# Shaping a nanobody against archaeal Pcc1

A lone tyrosine, the only strand residue in a site built from helices and loops, marked the surface studied here on the archaeal transcription factor Pcc1.

Target sequence: MNSTVEIDAENPGELQKILEPSLSSDNTVQYELNAGKEKIKIKVDTEGLGPLRGCTDTVFRLATLAKKLC

Starting nanobody: QVQLVESGGGLVQAGGSLRLSCAASGSLFSKHILGWYRQAPGKQRELVAAISPTGKTYYADSVKGRFTLSRDNAKNTVYLQMNSLKPEDTAVYYCNVMTIREYWGQGTQVTVSS

This is the structural model for those sequences.
Amino acid sequence: MNSTVEIDAENPGELQKILEPSLSSDNTVQYELNAGKEKIKIKVDTEGLGPLRGCTDTVFRLATLAKKLC
Amino acid sequence: QVQLVESGGGLVQAGGSLRLSCAASGSLFSKHILGWYRQAPGKQRELVAAISPTGKTYYADSVKGRFTLSRDNAKNTVYLQMNSLKPEDTAVYYCNVMTIREYWGQGTQVTVSS
């Protein structure tokens, strides 16, 4: 099961550098970060909807803070 | 795993200064976003200041020019220097390391008397 979060960014590469260390995949969640031209895409893949909701909420929280630091 | 130890809170008169410290233990301290939040009674917790792994900083408008955030990666410690304190800065201040898991300290009380 997966969700995809797309975030507009003036500097997607810098946003990815800030986010990537904090979004570590493990045996319960997989993260994929892809910097595009003027956005970053973050895919969250988990087993089940409960974990998907929790991990996706973490992505929003981290991205909100990371954008303030760009 | 990251453990956080906060210190430096206390009572101070308006116009005074305090320096808050947060020592983090555990894994890669220098690769994470570090921040300070505060919560006054009856209010929501708000972001005060943050520093990125690349050294970029953020300050809330209410504290810009008065508060300075710094980090010492050798000591795994982040500091919040608070100058020109006002009664409205009275709150519990929380250190935070932003990872996939949210890590918070117990908070340190800052009270600014007029």

All structures and outcomes here were computed, and no affinity was measured. Numbering runs sequentially along each chain, not by an antibody scheme. Changes were always made in the nanobody, each candidate deriving from the reference, the best design so far.

## Candidate 1

Arginine went in place of Lys56, which formed a salt bridge with target Glu14, and tryptophan in place of Arg101, which had no steady contact. Together, the changes appeared binding-neutral in the prediction, and neither was kept. Arg56 retained the bridge and reached target Leu69, but nanobody Ile100 lost its backbone hydrogen bond to target Ser22, perhaps offsetting the gain.

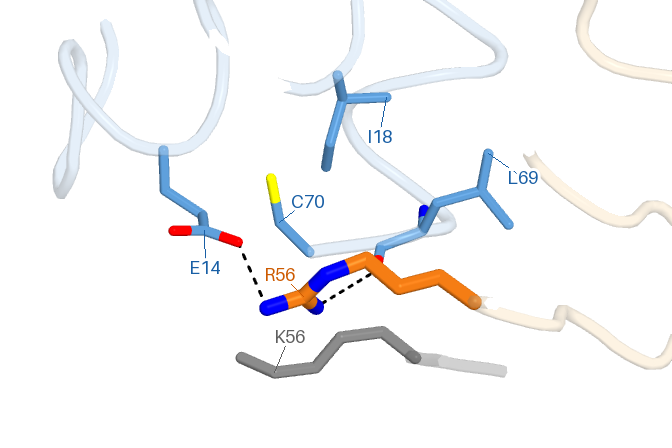
Arginine (orange) in place of Lys56 (gray), with target Glu14, Ile18, Leu69 and Cys70 (blue). Each close-up shows one of several predicted models, with close polar atoms joined by dashes; the description keeps to bonds found in a majority of the models.

## Candidate 2

Leucines went in place of Ile33 and Ala50, asparagine in place of Thr57, and histidine in place of Tyr58. Ile33 had touched target Ile18, Leu65, Ala66 and Leu69, Ala50 had met Leu69, Thr57 had grazed it, and Tyr58 had rested on target Lys68. Predicted binding was on par with the reference, which stood. Leu33 kept only Leu69, while Leu50 and His58 broadened their contacts, suggesting that packing had merely shifted.

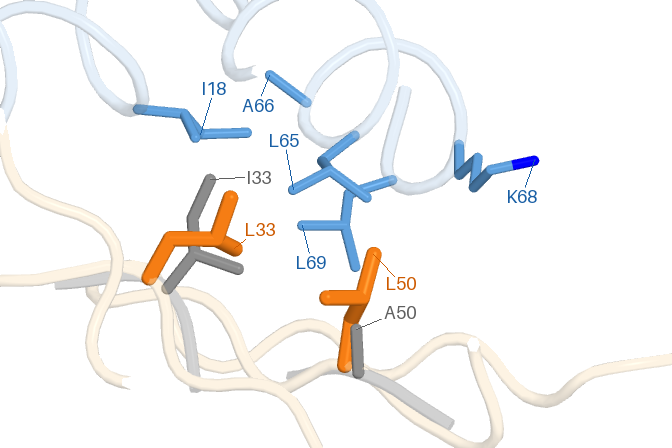
Leucines at 33 and 50, with target Ile18, Leu65, Lys68 and Leu69.

## Candidate 3

Phenylalanine went in place of Ile33, on the target's hydrophobic patch, and methionine in place of Tyr58, beside target Lys68. The pair sharply reduced predicted binding and was dropped. No reliable pose emerged; the rigid ring may have crowded the patch, though it was not tested alone.

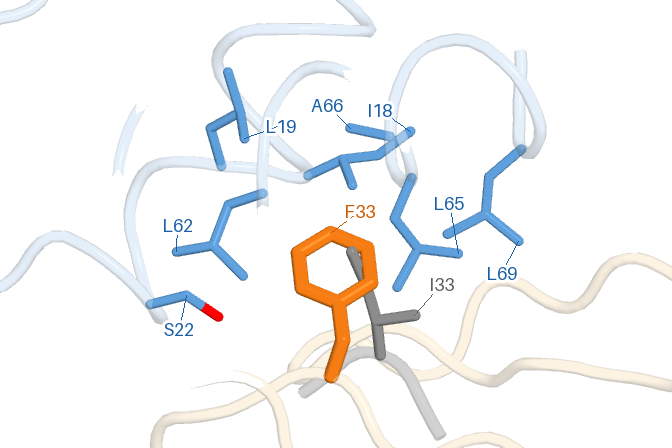
Phenylalanine at 33, with target Ile18, Leu65, Ala66 and Leu69.

## Candidate 4

Glutamate went in place of Tyr58, beside target Lys68, and valine in place of Ile100, which touched target Tyr31 and Thr58 and hydrogen-bonded to Ser22. The modelled complex appeared more stable and became the reference. Val100 kept those contacts and added target Leu23. Glu58 lay against Lys68, a complementary charge, although no salt bridge was seen. Either change could have been responsible.

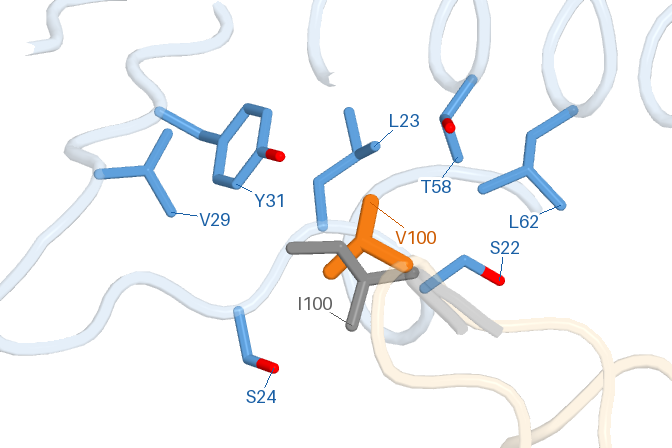
Valine at 100, with target Ser22, Leu23, Tyr31 and Thr58.

## Candidate 5

Threonine went in place of Lys31, arginine of Lys56, isoleucine of Val100 and asparagine of Arg101. Lys31 had touched target Pro21, Lys56 the terminal Leu69 and Cys70, and Val100 the Tyr31 pocket; Arg101 by now bonded to target Ser24 and Asp26. The set was predicted to disfavor binding and was discarded. Ile100 missed Leu23 and Asn101 only brushed Asp26, so a looser hold on this target loop was a plausible cause.

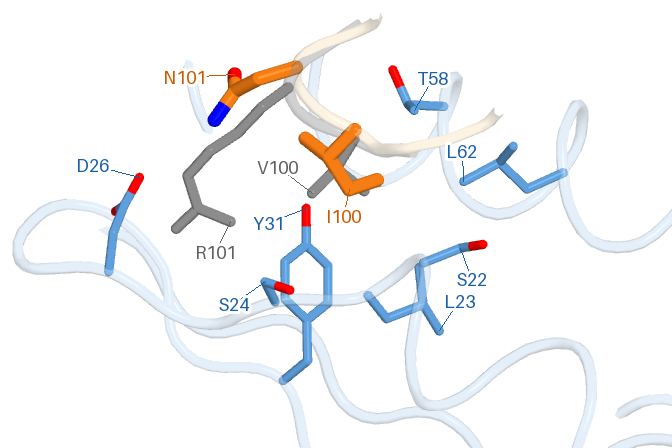
Isoleucine at 100 and asparagine at 101, with target Leu23, Ser24, Asp26 and Tyr31.

## Candidate 6

Methionine went in place of Ser52, a CDR2 residue lying against target Leu69. Predicted binding was far worse than that of the reference, which remained. The model found no dependable pose, suggesting too little room for a long side chain, even a hydrophobic one.

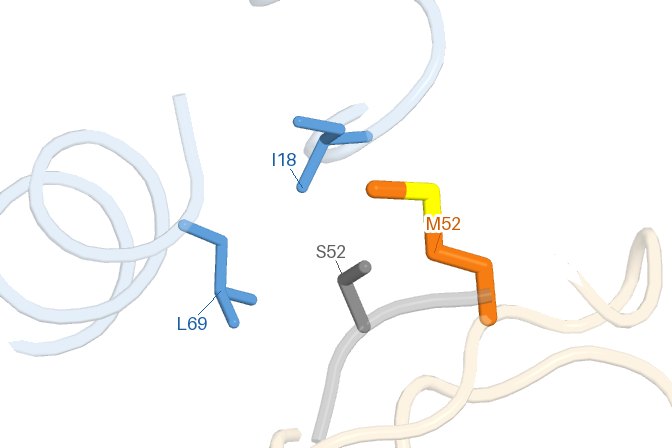
Methionine at 52, with target Ile18 and Leu69.

## Candidate 7

Phenylalanine went in place of Ile33 and lysine in place of Ser52, both neighbors of target Leu69. This greatly reduced predicted binding, and neither change was retained. The pose was unresolved; both side chains probably added unwelcome bulk at the same patch.

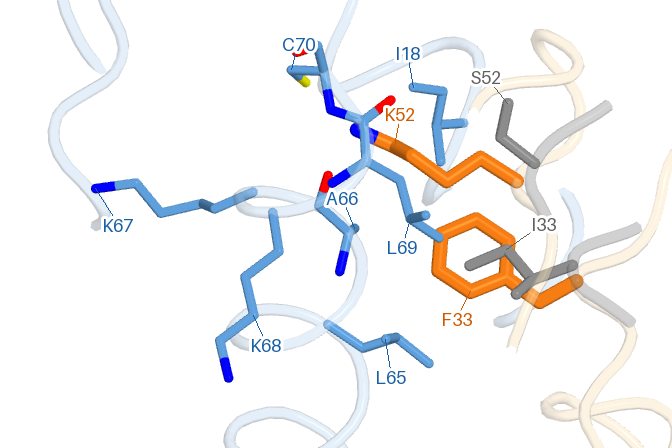
Phenylalanine at 33 and lysine at 52, overlaid on the earlier pose with target Ile18, Leu65, Ala66 and Leu69.

## Candidate 8

Leucine went in place of Val100, in the target's Tyr31 pocket, and tyrosine in place of Arg101, the partner of target Ser24 and Asp26. The computed complex appeared less stable, so the reference stayed. Leu100 still filled the pocket but lost the backbone bond to Ser22. Tyr101 hydrogen-bonded to target Thr28, which apparently did not repay the lost bonds and salt bridge.

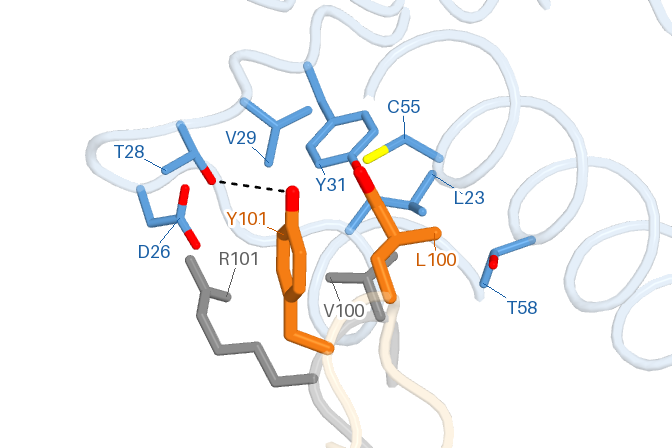
Leucine at 100 and tyrosine at 101, with target Leu23, Asp26, Thr28 and Tyr31.

## Candidate 9

Tyrosine went in place of Lys31, on target Pro21, and glutamine in place of Val100, in the pocket. The pair was predicted to disfavor binding and was set aside. The new tyrosine still met Pro21, but Gln100 abandoned target Leu23, Tyr31 and Thr58 for Ser24. Its added hydrogen bond was probably a poor exchange for nonpolar packing.

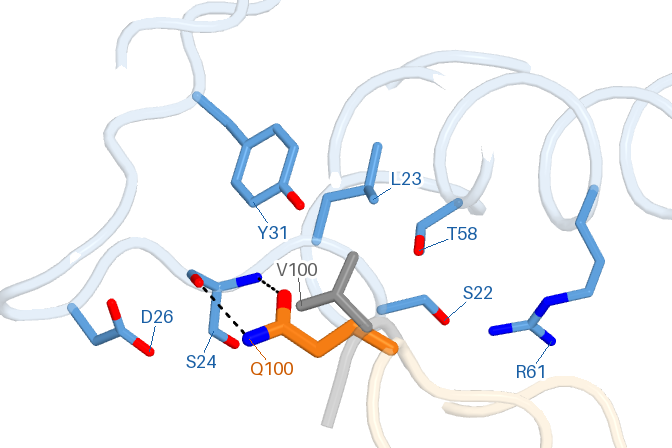
Glutamine at 100, with target Ser22, Leu23, Ser24, Tyr31 and Thr58.

## Candidate 10

Arginine went in place of Lys31, on target Pro21, and phenylalanine in place of Ser52, on target Leu69. Predicted binding fell far below that of the unchanged reference. No trustworthy pose remained, and candidate 6 made bulk at 52 the likelier culprit.

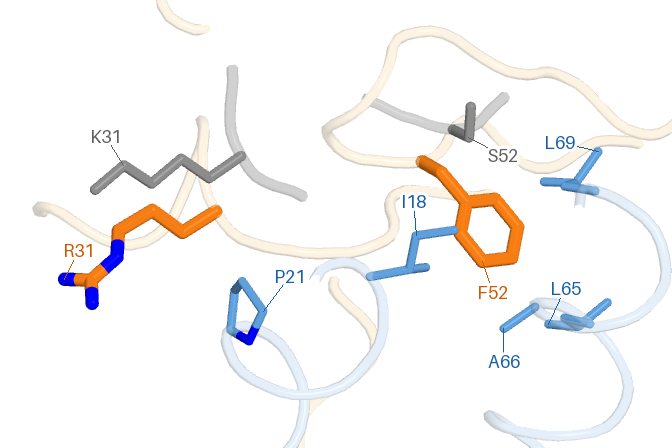
Arginine at 31 and phenylalanine at 52, with target Ile18, Pro21 and Leu69.

## Candidate 11

Glutamate went in place of Met98, a CDR3 residue that touched target Leu65 and hydrogen-bonded through the backbone with Ser22. On its own, this improved predicted binding, giving a new reference. Glu98 preserved both contacts and formed a salt bridge with target Arg61, the likely source of the gain.

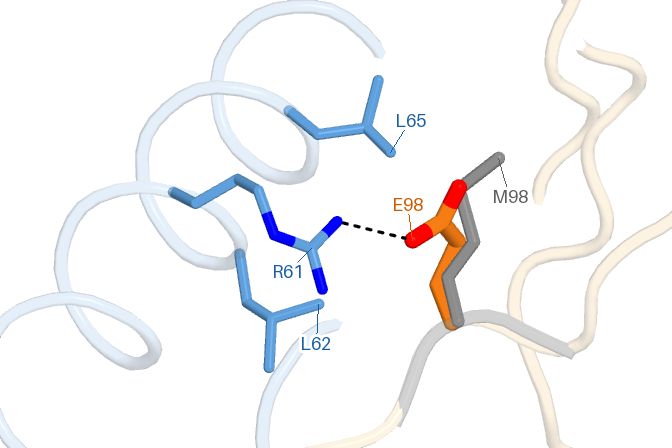
Glutamate at 98, with target Arg61, Leu62 and Leu65.

## Candidate 12

Valine went in place of Ile51, lysine of Ser52, and serines of Lys56 and Thr99. The first three had touched target Leu69, Ile51 only faintly, while Thr99 had met target Ser22. The modelled complex appeared much less stable and was dropped. Without a credible pose, the cause was uncertain, though position 52 had again been enlarged.

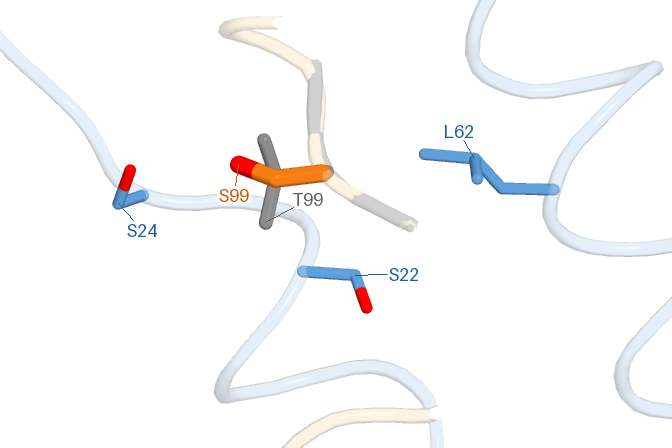
Serine at 99, with target Ser22, Ser24 and Leu62.

## Candidate 13

Glutamine went in place of Ser52, on target Leu69, and serine in place of Val100, beside target Tyr31. Together they were predicted to disfavor binding strongly, and neither was kept. No pose could be trusted; crowding at 52 and an underfilled pocket at 100 were both possible.

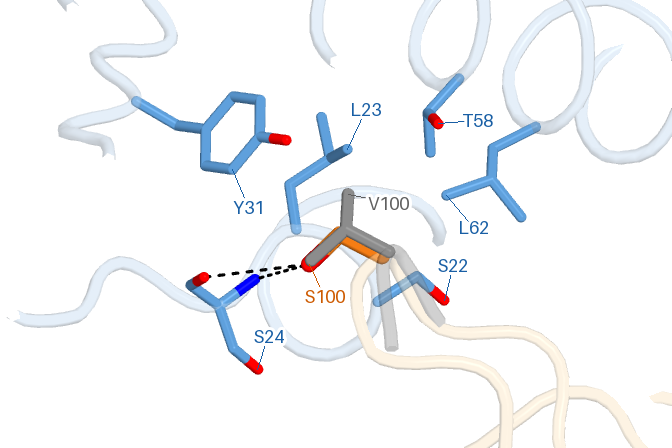
Serine at 100, with target Leu23, Tyr31 and Thr58.

## Candidate 14

Leucine went in place of Ile33 and aspartate of Ser52, both on the target's hydrophobic patch. Alanine replaced Glu98 and lysine replaced Arg101, the partners of target Arg61 and Asp26 respectively. Predicted binding was far worse, leaving the reference intact. The pose was indeterminate, but a charge against target Leu69 and removal of the Arg61 bridge could each have hurt.

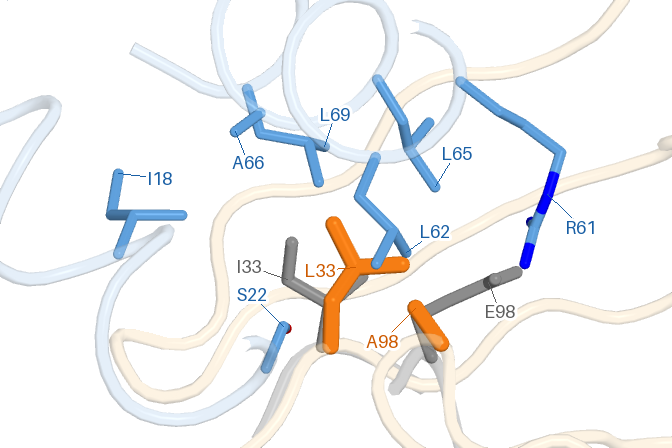
Leucine at 33 and alanine at 98, overlaid on the earlier pose with target Ile18, Arg61, Leu65 and Leu69.

## Candidate 15

Methionine went in place of Leu34 and tyrosine of Thr54, neither previously in steady contact. Arginine replaced Lys56, on target Leu69, and lysine replaced Arg101, bonded to target Ser24 and Asp26. The set improved predicted binding and became the reference. Tyr54 reached target Ile18, Arg56 hydrogen-bonded to the target's Cys70 backbone, and Met34 made no steady contact. Lys101 merely touched Asp26, so the CDR2 gains may have outweighed that loss, though no change was isolated.

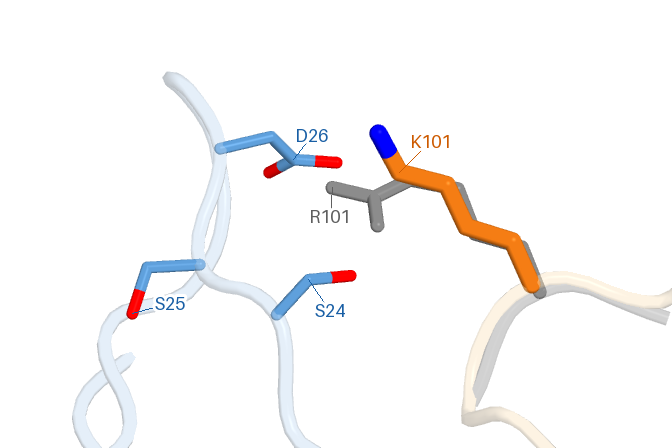
Lysine at 101, with target Ser24, Ser25 and Asp26.

## Candidate 16

Lysine went in place of Arg56, at target Leu69 and Cys70, and tryptophan in place of Thr99, on target Ser22. The computed complex appeared less stable and was not kept. Lys56 preserved the contacts and Trp99 bonded to target Ser24, but Lys101 left Asp26, perhaps displaced by the large ring.

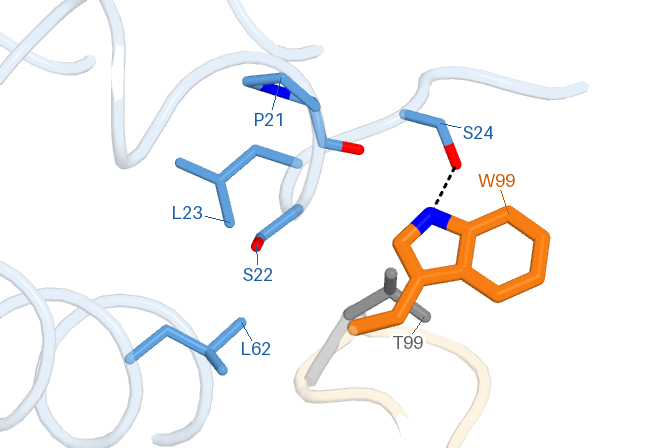
Tryptophan at 99, with target Pro21, Ser22 and Ser24.

## Candidate 17

Arginine went in place of His32, which hydrogen-bonded to the backbone of target Pro21. Proline replaced Ser52, tryptophan Tyr54 and serine Thr99, which had touched target Leu69, Ile18 and Ser22 respectively. The set was predicted to disfavor binding, and the reference held. Trp54 added target Glu14 and Lys17, but Arg32 scarcely reached Pro21, a possible reason for the decline. Compact Pro52 still met Leu69.

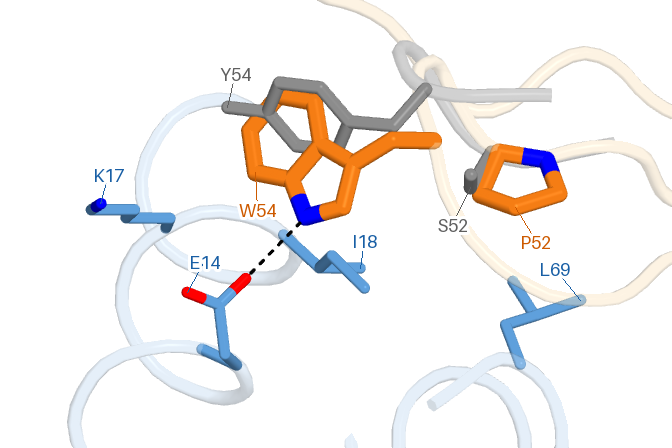
Proline at 52 and tryptophan at 54, with target Glu14, Lys17, Ile18 and Leu69.

## What this target favored

Candidate 15 was the best design overall, carrying Met34, Tyr54, Arg56, Glu58, Glu98, Val100 and Lys101. Its predicted binding was far better than the start's, with moderate confidence in the interface.

Final nanobody: QVQLVESGGGLVQAGGSLRLSCAASGSLFSKHIMGWYRQAPGKQRELVAAISPYGRTEYADSVKGRFTLSRDNAKNTVYLQMNSLKPEDTAVYYCNVETVKEYWGQGTQVTVSS

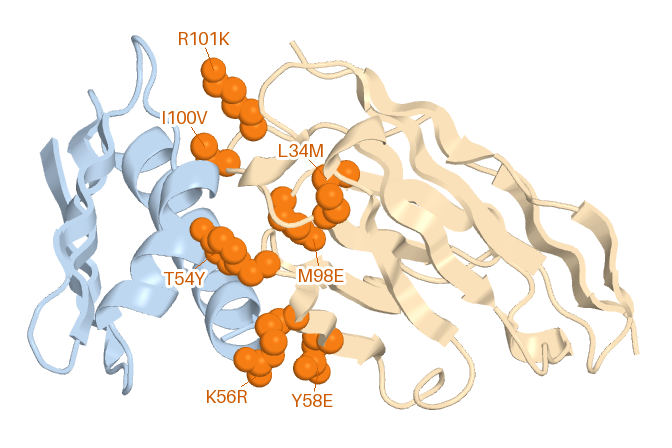
The final complex, with the target pale blue, the nanobody pale orange and changed side chains as orange spheres.

On the target's patch of Ile18, Ala66 and Leu69, the predictions favored an aliphatic residue at nanobody position 33 and a small, uncharged one at 52. In CDR3 they favored glutamate at 98, facing target Arg61, and a compact hydrophobic residue at 100 that filled the Tyr31 pocket while keeping its backbone bond to Ser22.

Less direct evidence supported His32 at target Pro21, Tyr54 at Ile18, Arg56 at Cys70, Glu58 at Lys68 and a basic residue at 101 near Asp26. The predictions argued most clearly against a long or charged side chain at 52 and, from combined changes only, against phenylalanine at 33, tryptophan at 99 and polar residues at 100.